Tuning an antibody against a DUF1653 protein

The surface this antibody covered was mostly beta strand, with a loop along one side. It mixed positively charged arginines and lysines with hydrophobic valine, leucine and isoleucine. It belonged to a small DUF1653 domain-containing protein from unclassified Caudoviricetes.

Target sequence: MTNNPITTSRVLHYKPRNTNYRMLHHNVKIKSSDGSWELGCVYQDKDSGNIYTRPYSMFDIGNWEIVK

Starting antibody Fv: VH: EVQLVESGPGLVQPSQSLSITCTVSGFSLTKDDVHWVRQSPGKGLEWLGVIWSKGYTNYNAAFISRLSITKDNSKSQVFFKMNSLQPNDTAVYYCDREDDKTYIIDYWGQGTLVTVSA VL: DVLMTQSPLSLPVSLGDQASISCRSSQTIVNDKGDNWLEWYLQKPGQSPKLLIYKASNRFYGVPDRFSGSGSGTDFTLKISRVEAEDLGVYYCFQDFSVPLTFGGGTKLEIK

Structure prediction before any mutation:
């Protein structure tokens, strides 16, 4: 995911639930069950305050969009 | 009538810590975010970081090792602390409101001048 | 980091002139919905910056309609149709699309 604008974003939108997320940390190294590392992020639901993490590769354009 | 007012020490000795209090009114720290920005002759306007309504912070990487932003929602105060000041940290320091619905940084405090003596 | 480049650095005018200020970003600051995360601020002498234009083209509350913003992507312009004395000061563009958030170097609007 070189030069992916998500890696410097501040706010994402998840279309299915109409929810917004604040990007807490970028370029987090996430270790997969096969022992490999992927880059990802830590993000927070703006309403509930719940914190999530996932690799950047798991943000599909069908469901996710960058607000800013 | 959104207002932000910065209150700082004015003069700081080299290697000392800087503490600034931002007192806000006309909005709630439980809903809106507060950014910190400084202005100096050498570097112009620089974004330092943000404290989000739910209390998490994001810092400019250039400052992350010496910057801490905290807040007290019930007192409507945001606290800025920066360690190990040097003369090139002399600047006017601002706190700014980001509206939680529009995501626009729309209101700035008046600023407080911090001078780091040689 | 997104570099914000303003031109000119200084813009001398007579009252009543048109003024035009350019801001360019080193990479795109527009999202997929077409929102340009570009703000213009005016800092009058002795004051803090005040928001004029948000999302490239929208006037903030109380801003006279002689101010207009345009552009998209990486190339942005602020225009003042008839400069008044209260418009003098330093104009800054600002991007809030990519962390770290970054400002232009400023354009000083001053009397000839």

All structures and outcomes here were computed rather than measured, so they are predictions of binding based on a modelled interface. Antibody residues carry H: or L: for the heavy or light chain, and target residues have no prefix. Numbering runs sequentially along each chain. Each candidate was made from and compared with the baseline, the best design so far, and replaced it only by ranking higher.

The first candidate was H:W52L + H:S53N, in CDR-H2. The tryptophan had rested against R22, M23 and L24, while the serine had no stable partner. The pair came out ahead in the prediction and became the baseline. Leucine touched only R22, but the asparagine hydrogen bonded to the K46 backbone, and H:Y103 settled against N20 and R22. The new contacts may have outweighed the lost ones, though neither substitution could be credited alone.

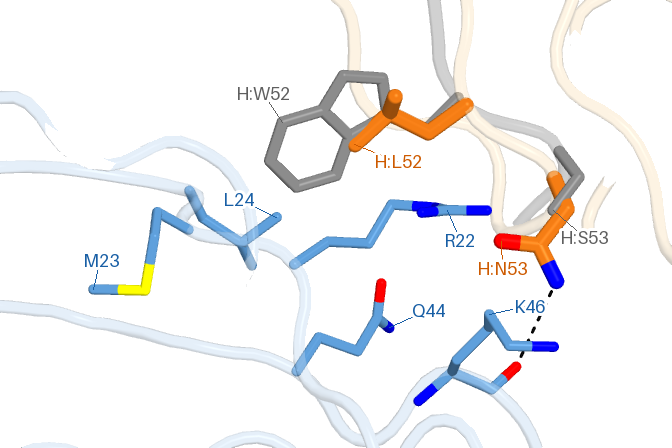
H:W52L + H:S53N near R22, M23, L24 and K46, with old side chains in gray, new ones in orange and target residues in blue. Here and below, any dashes link polar atoms that lie close in one sampled model; the text counts only contacts that most of the models share.

H:N53D + H:Y103N changed that new asparagine and a CDR-H3 tyrosine, which touched V11, N20, R22, K46 and K68 and hydrogen bonded to N20. This candidate ranked far lower. The aspartate traded the K46 bond for a salt bridge with R22, H:N103 reached only K68, and the antibody shifted on the target. Losing the broad ring was a plausible cause, although the aspartate may have contributed.

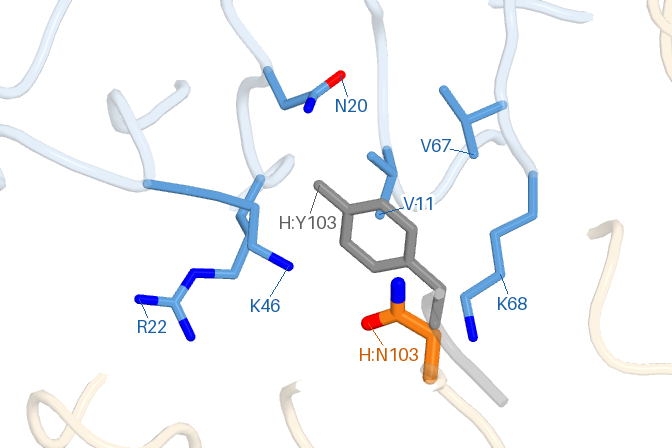
H:Y103N with target residues V11, N20, R22, K46, V67 and K68.

In CDR-L1, L:W37Y replaced a tryptophan that lay against V67 and K68 and hydrogen bonded to the V67 backbone. It came out behind in the prediction. Tyrosine kept those contacts and even added a bond to the K68 backbone, so the contacts did not explain the drop. Perhaps the larger ring filled the space better.

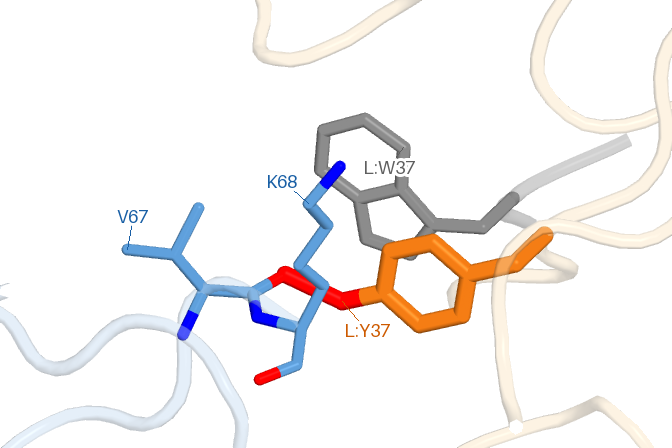
L:W37Y beside V67 and K68 of the target.

Next came H:Y56F + L:T28S. The CDR-H2 tyrosine had leaned on L24 and I51, and the CDR-L1 threonine on N3. Together the substitutions ranked lower. Phenylalanine retained only L24, serine made no lasting contact, and L:F97 lost touch with N4. Thinner packing may have been responsible, but the cost could not be assigned to either site.

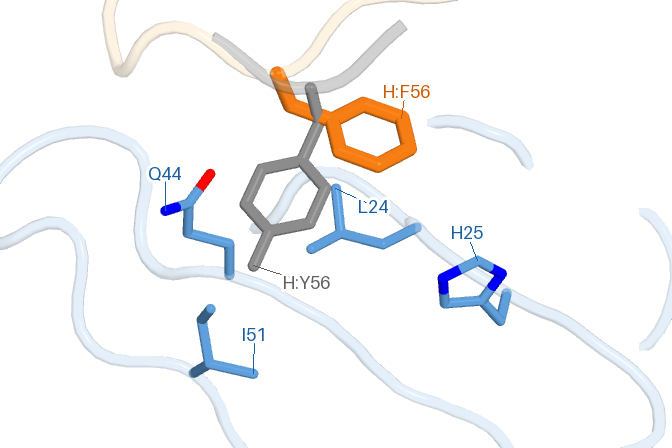
H:Y56F with L24, H25, Q44 and I51.

H:K54T + L:T28Q changed the same threonine along with a CDR-H2 lysine, which lay along Q44 and G49 and bonded to the D47 backbone. The prediction was about level, and the baseline stayed. H:T54 touched and hydrogen bonded to Q44, while the glutamine found no regular partner. A new bond from the H:K31 backbone to K46 may have helped offset losses, including the H:E98 salt bridge to K68.

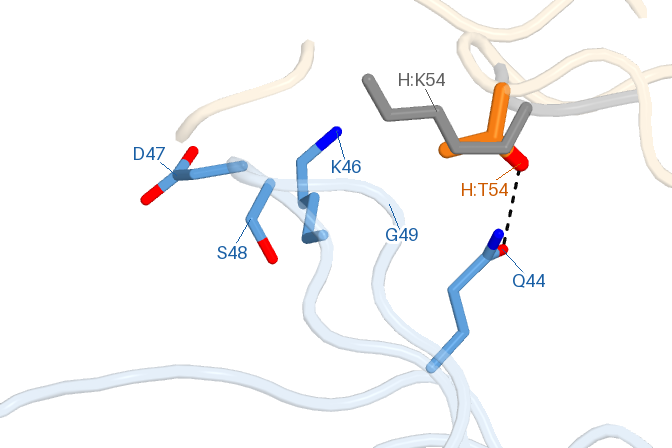
H:K54T beside Q44, K46, D47, S48 and G49.

In H:H35F + L:W37Y, the substitution beside V67 and K68 returned, joined by one at a CDR-H1 histidine that only grazed R10. This pair came out far behind in the prediction. Phenylalanine pressed against R10, which gained a salt bridge to H:E98 but lost its bond to the L:D96 backbone. Since L:W37Y alone had cost less, the phenylalanine probably added to the damage, perhaps by crowding the arginine.

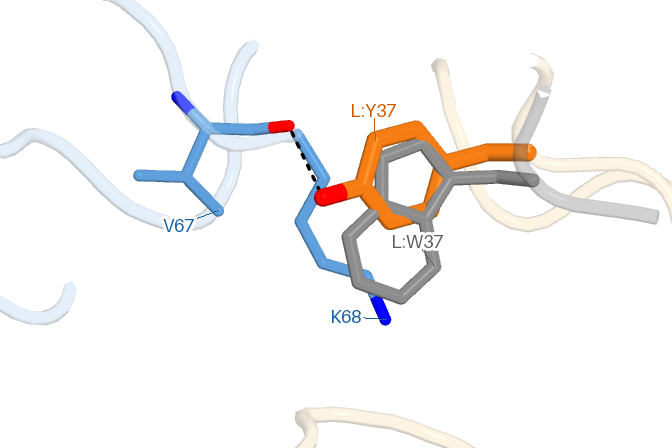
L:W37Y shown with V67 and K68.

L:D96H replaced a CDR-L3 aspartate that formed salt bridges with R10 and K68. It ranked far below the baseline. Histidine still hydrogen bonded to those residues, but the salt bridges vanished, as did CDR-H2's bonds to the K46 and D47 backbone. Hydrogen bonding was apparently a poor substitute for a negative charge between these basic side chains.

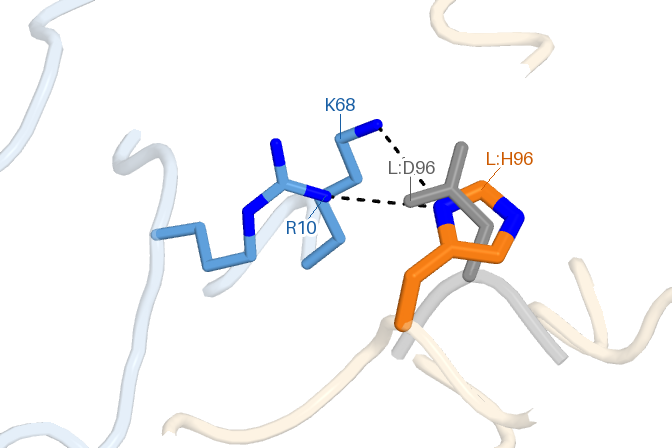
L:D96H with target residues R10 and K68.

H:Y56P put proline in place of the tyrosine resting on L24 and I51. The candidate ranked about the same and was not kept. Proline touched L24 and Q44, suggesting that an aromatic ring was dispensable here. It also meant that losing the hydroxyl or the I51 contact was unlikely by itself to explain the earlier result with phenylalanine.

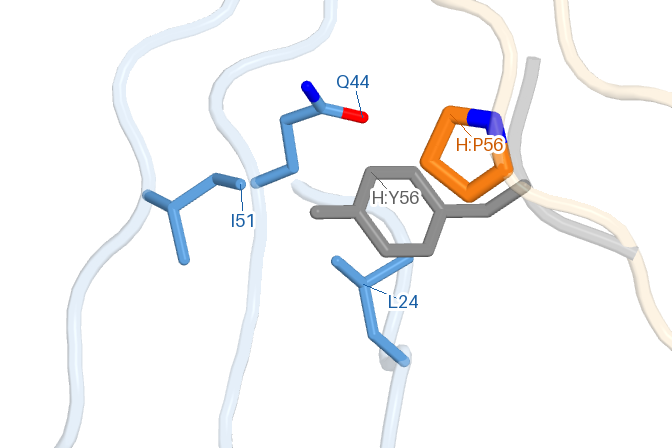
H:Y56P near L24, Q44 and I51.

H:N58E altered a CDR-H2 asparagine that had no consistent target contact in the baseline. It ranked higher and was carried forward. The glutamate had no consistent contact either, although H:N53 gained a further hydrogen bond to K46 and some packing was lost elsewhere. No direct contact explained the gain. Extra negative charge may have suited this basic surface from a distance.

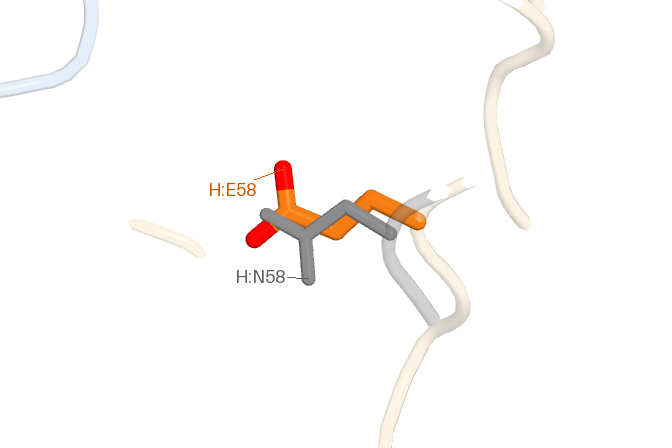
H:N58E, with no target residue near enough to be drawn.

Back in CDR-L1, L:N31V replaced an asparagine that hydrogen bonded to the backbone of I66 and V67. Valine came out ahead in the prediction and joined the baseline. It nestled against I66 and K68, while H:Y103 picked up V67. A small hydrophobic side chain plausibly suited isoleucine and the carbon stem of lysine, and it would cost less than an amide to remove from water.

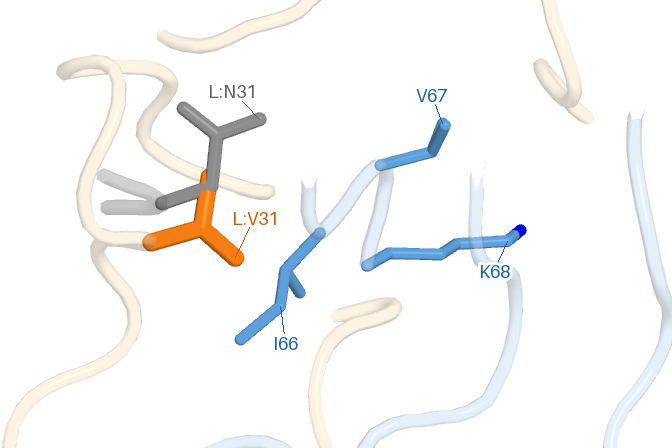
L:N31V beside I66, V67 and K68.

H:Y103W + L:F97L followed. The tyrosine now touched V11, N20, V67 and K68, whereas the CDR-L3 phenylalanine merely brushed R10. The result was roughly a tie, leaving the baseline in place. Tryptophan spread across V11, N20, R22, K46 and V67 without the N20 hydrogen bond, and leucine reached N4 and K68. Meanwhile L:V31 lost its packing, so gains and losses may have cancelled.

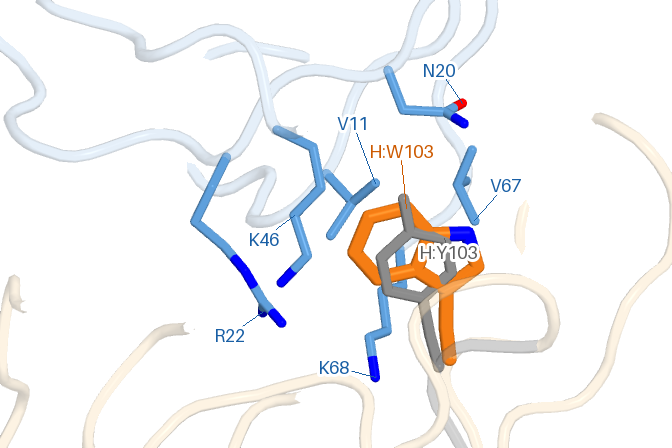
H:Y103W among V11, N20, R22, K46, V67 and K68.

H:E98Y removed a CDR-H3 glutamate that made salt bridges to R22 and K68. The prediction put it far behind. Tyrosine offered only a hydrogen bond to K68, and H:Y103 no longer packed against N20. As at L:D96, the likely problem was taking an acid away from clustered positive charges.

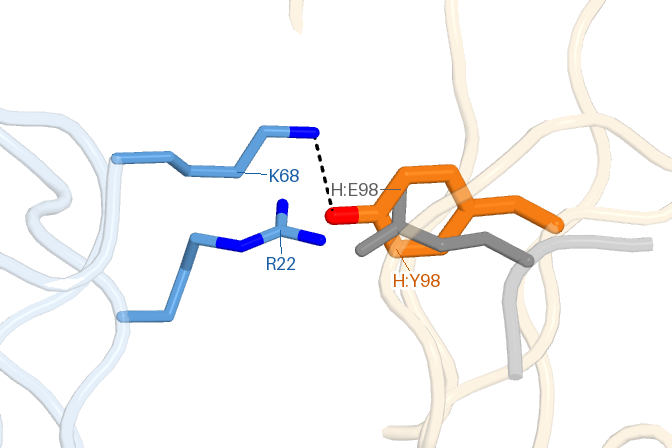
H:E98Y with R22 and K68.

L:D32E lengthened a CDR-L1 aspartate that made only glancing contact with P5 and I66. It ranked about even with the baseline and was set aside. Glutamate just skimmed P5. Keeping the same charge at the edge of the interface presumably changed little.

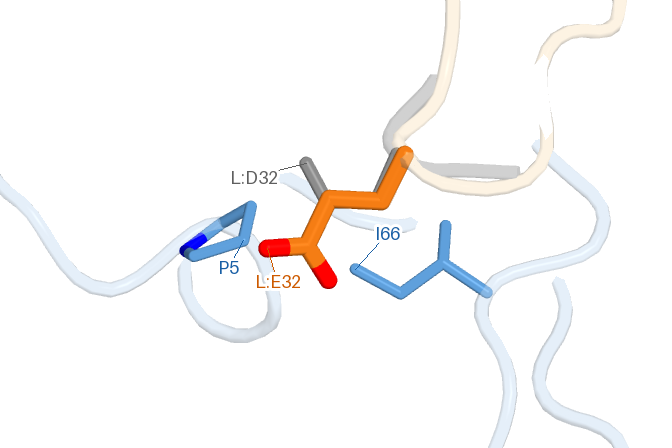
L:D32E near P5 and I66.

L:D96Y put an aromatic ring in place of the aspartate paired with R10 and K68. This candidate ranked far lower. All that remained at that position was a backbone hydrogen bond with K68, and packing loosened at H:Y103, L:V31 and L:K33. Together with the histidine result, this pointed to a need for negative charge, though added bulk may also have mattered.

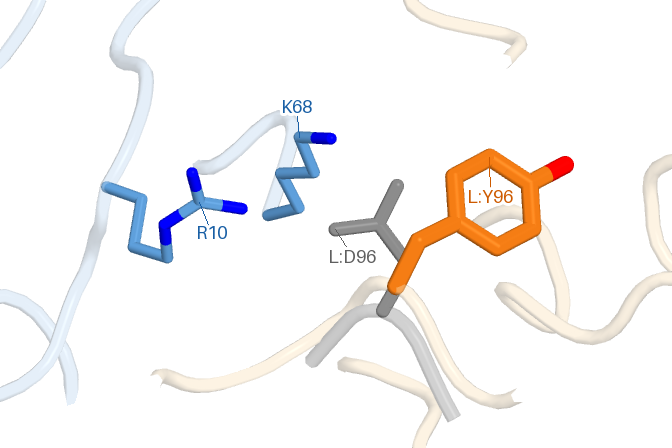
L:D96Y beside R10 and K68.

With H:Y103R, arginine took over from the tyrosine covering V11, N20, V67 and K68. It came out behind in the prediction. Arginine touched V11 and K46, but lost the N20 hydrogen bond and brought its positive charge close to R22 and K46. Repulsion and the missing ring probably each played a part.

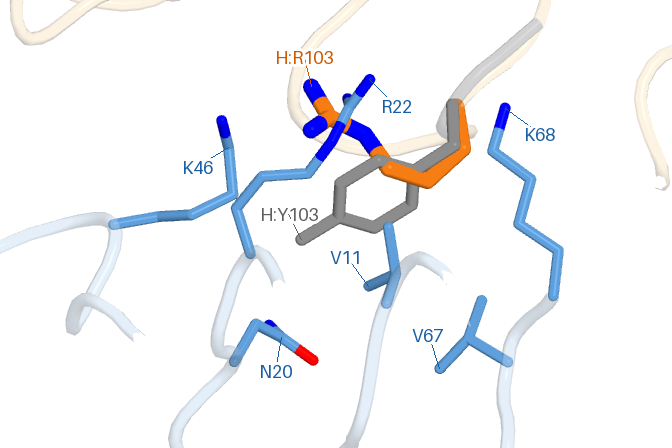
H:Y103R with V11, N20, R22, K46, V67 and K68.

H:Y103M + L:V31I changed that tyrosine together with the valine lying against I66 and K68. The combination ranked lower. Methionine held V11, V67 and K68 but not N20, and isoleucine touched N4 and I66. Salt bridges from H:D33 to R22 and from H:E98 to R22 and K68 disappeared, while H:E58 paired with R22. That reshuffling may have been costly, and either substitution could have caused it.

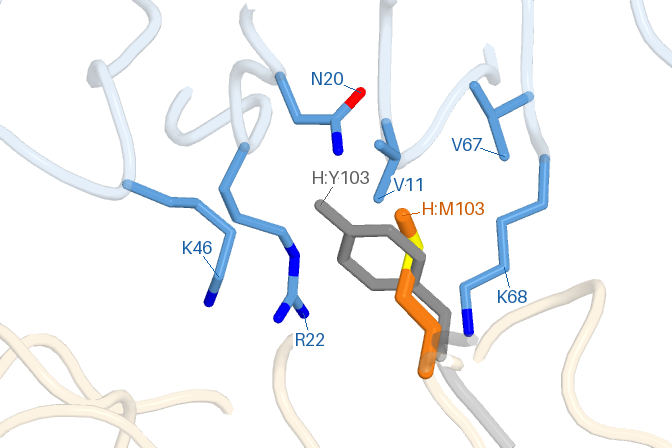
H:Y103M near V11, N20, R22, K46, V67 and K68.

L:V31D placed an acid where valine met I66 and K68. It came out far behind in the prediction. Aspartate touched only V67, and L:W37 lost its packing on that residue. Despite the nearby lysine, no salt bridge formed. A carboxylate was probably ill suited to this hydrophobic spot, where it could neither pack like valine nor donate hydrogen bonds like asparagine.

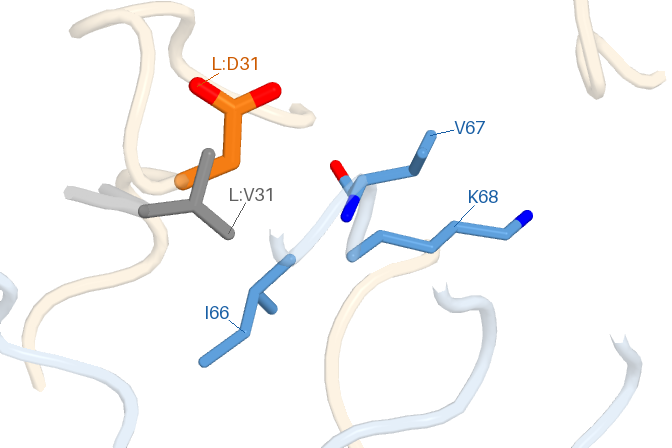
L:V31D with I66, V67 and K68.

H:K54L + H:Y103K replaced the lysine beside Q44, D47 and G49 and the tyrosine over V11, N20, V67 and K68. The pair ranked far lower. Leucine touched Q44 and K46 but gave up the D47 bond, and H:K103 retained only its backbone bond to K68. The loss of packing at H:103 seemed a likely cause, though the leucine's share was unknown.

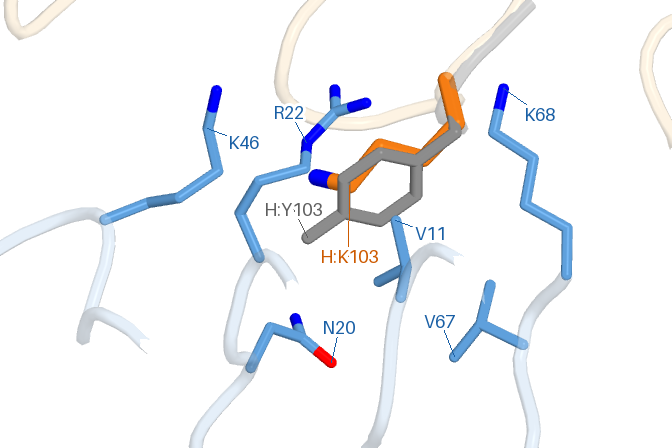
H:Y103K among V11, N20, R22, K46, V67 and K68.

The best design carried H:W52L + H:S53N + H:N58E + L:N31V. It ranked far higher than the starting antibody, and its interface was predicted with confidence.

Final sequence: VH: EVQLVESGPGLVQPSQSLSITCTVSGFSLTKDDVHWVRQSPGKGLEWLGVILNKGYTEYNAAFISRLSITKDNSKSQVFFKMNSLQPNDTAVYYCDREDDKTYIIDYWGQGTLVTVSA VL: DVLMTQSPLSLPVSLGDQASISCRSSQTIVVDKGDNWLEWYLQKPGQSPKLLIYKASNRFYGVPDRFSGSGSGTDFTLKISRVEAEDLGVYYCFQDFSVPLTFGGGTKLEIK

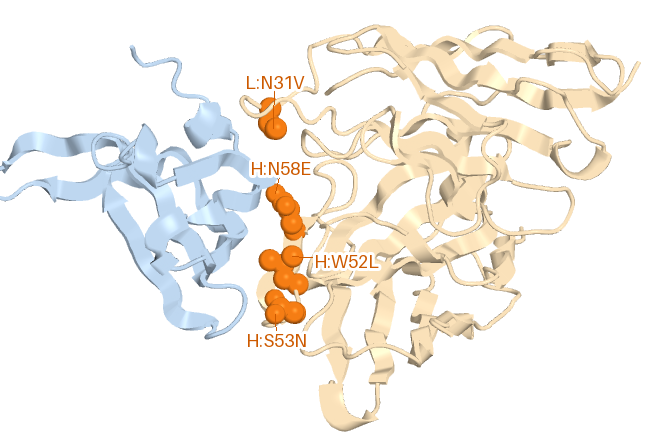
The whole final complex, with the target in pale blue, the antibody in pale orange and side chains that differ from the start as orange spheres.

Against this target, the predictions favored acids placed directly against the basic residues: L:D96 with R10 and K68, and H:E98 with R22 and K68. Every replacement of either ranked far lower. H:D33 paired similarly with R22 and K46, though it was never varied. Large aromatic side chains appeared to suit the neighboring surface, with tryptophan at L:37 over V67 and K68, and tyrosine, or possibly tryptophan, at H:103 over V11 and N20.

The predictions also favored a small hydrophobic residue at L:31, leucine and asparagine together at H:52 and H:53, and glutamate at H:58, while tolerating proline at H:56 and glutamate at L:32. They argued against positive charge or loss of the ring at H:103, and probably against phenylalanine at H:35. Negative charge was not favored everywhere: at L:31, beside I66, an acid ranked far below valine.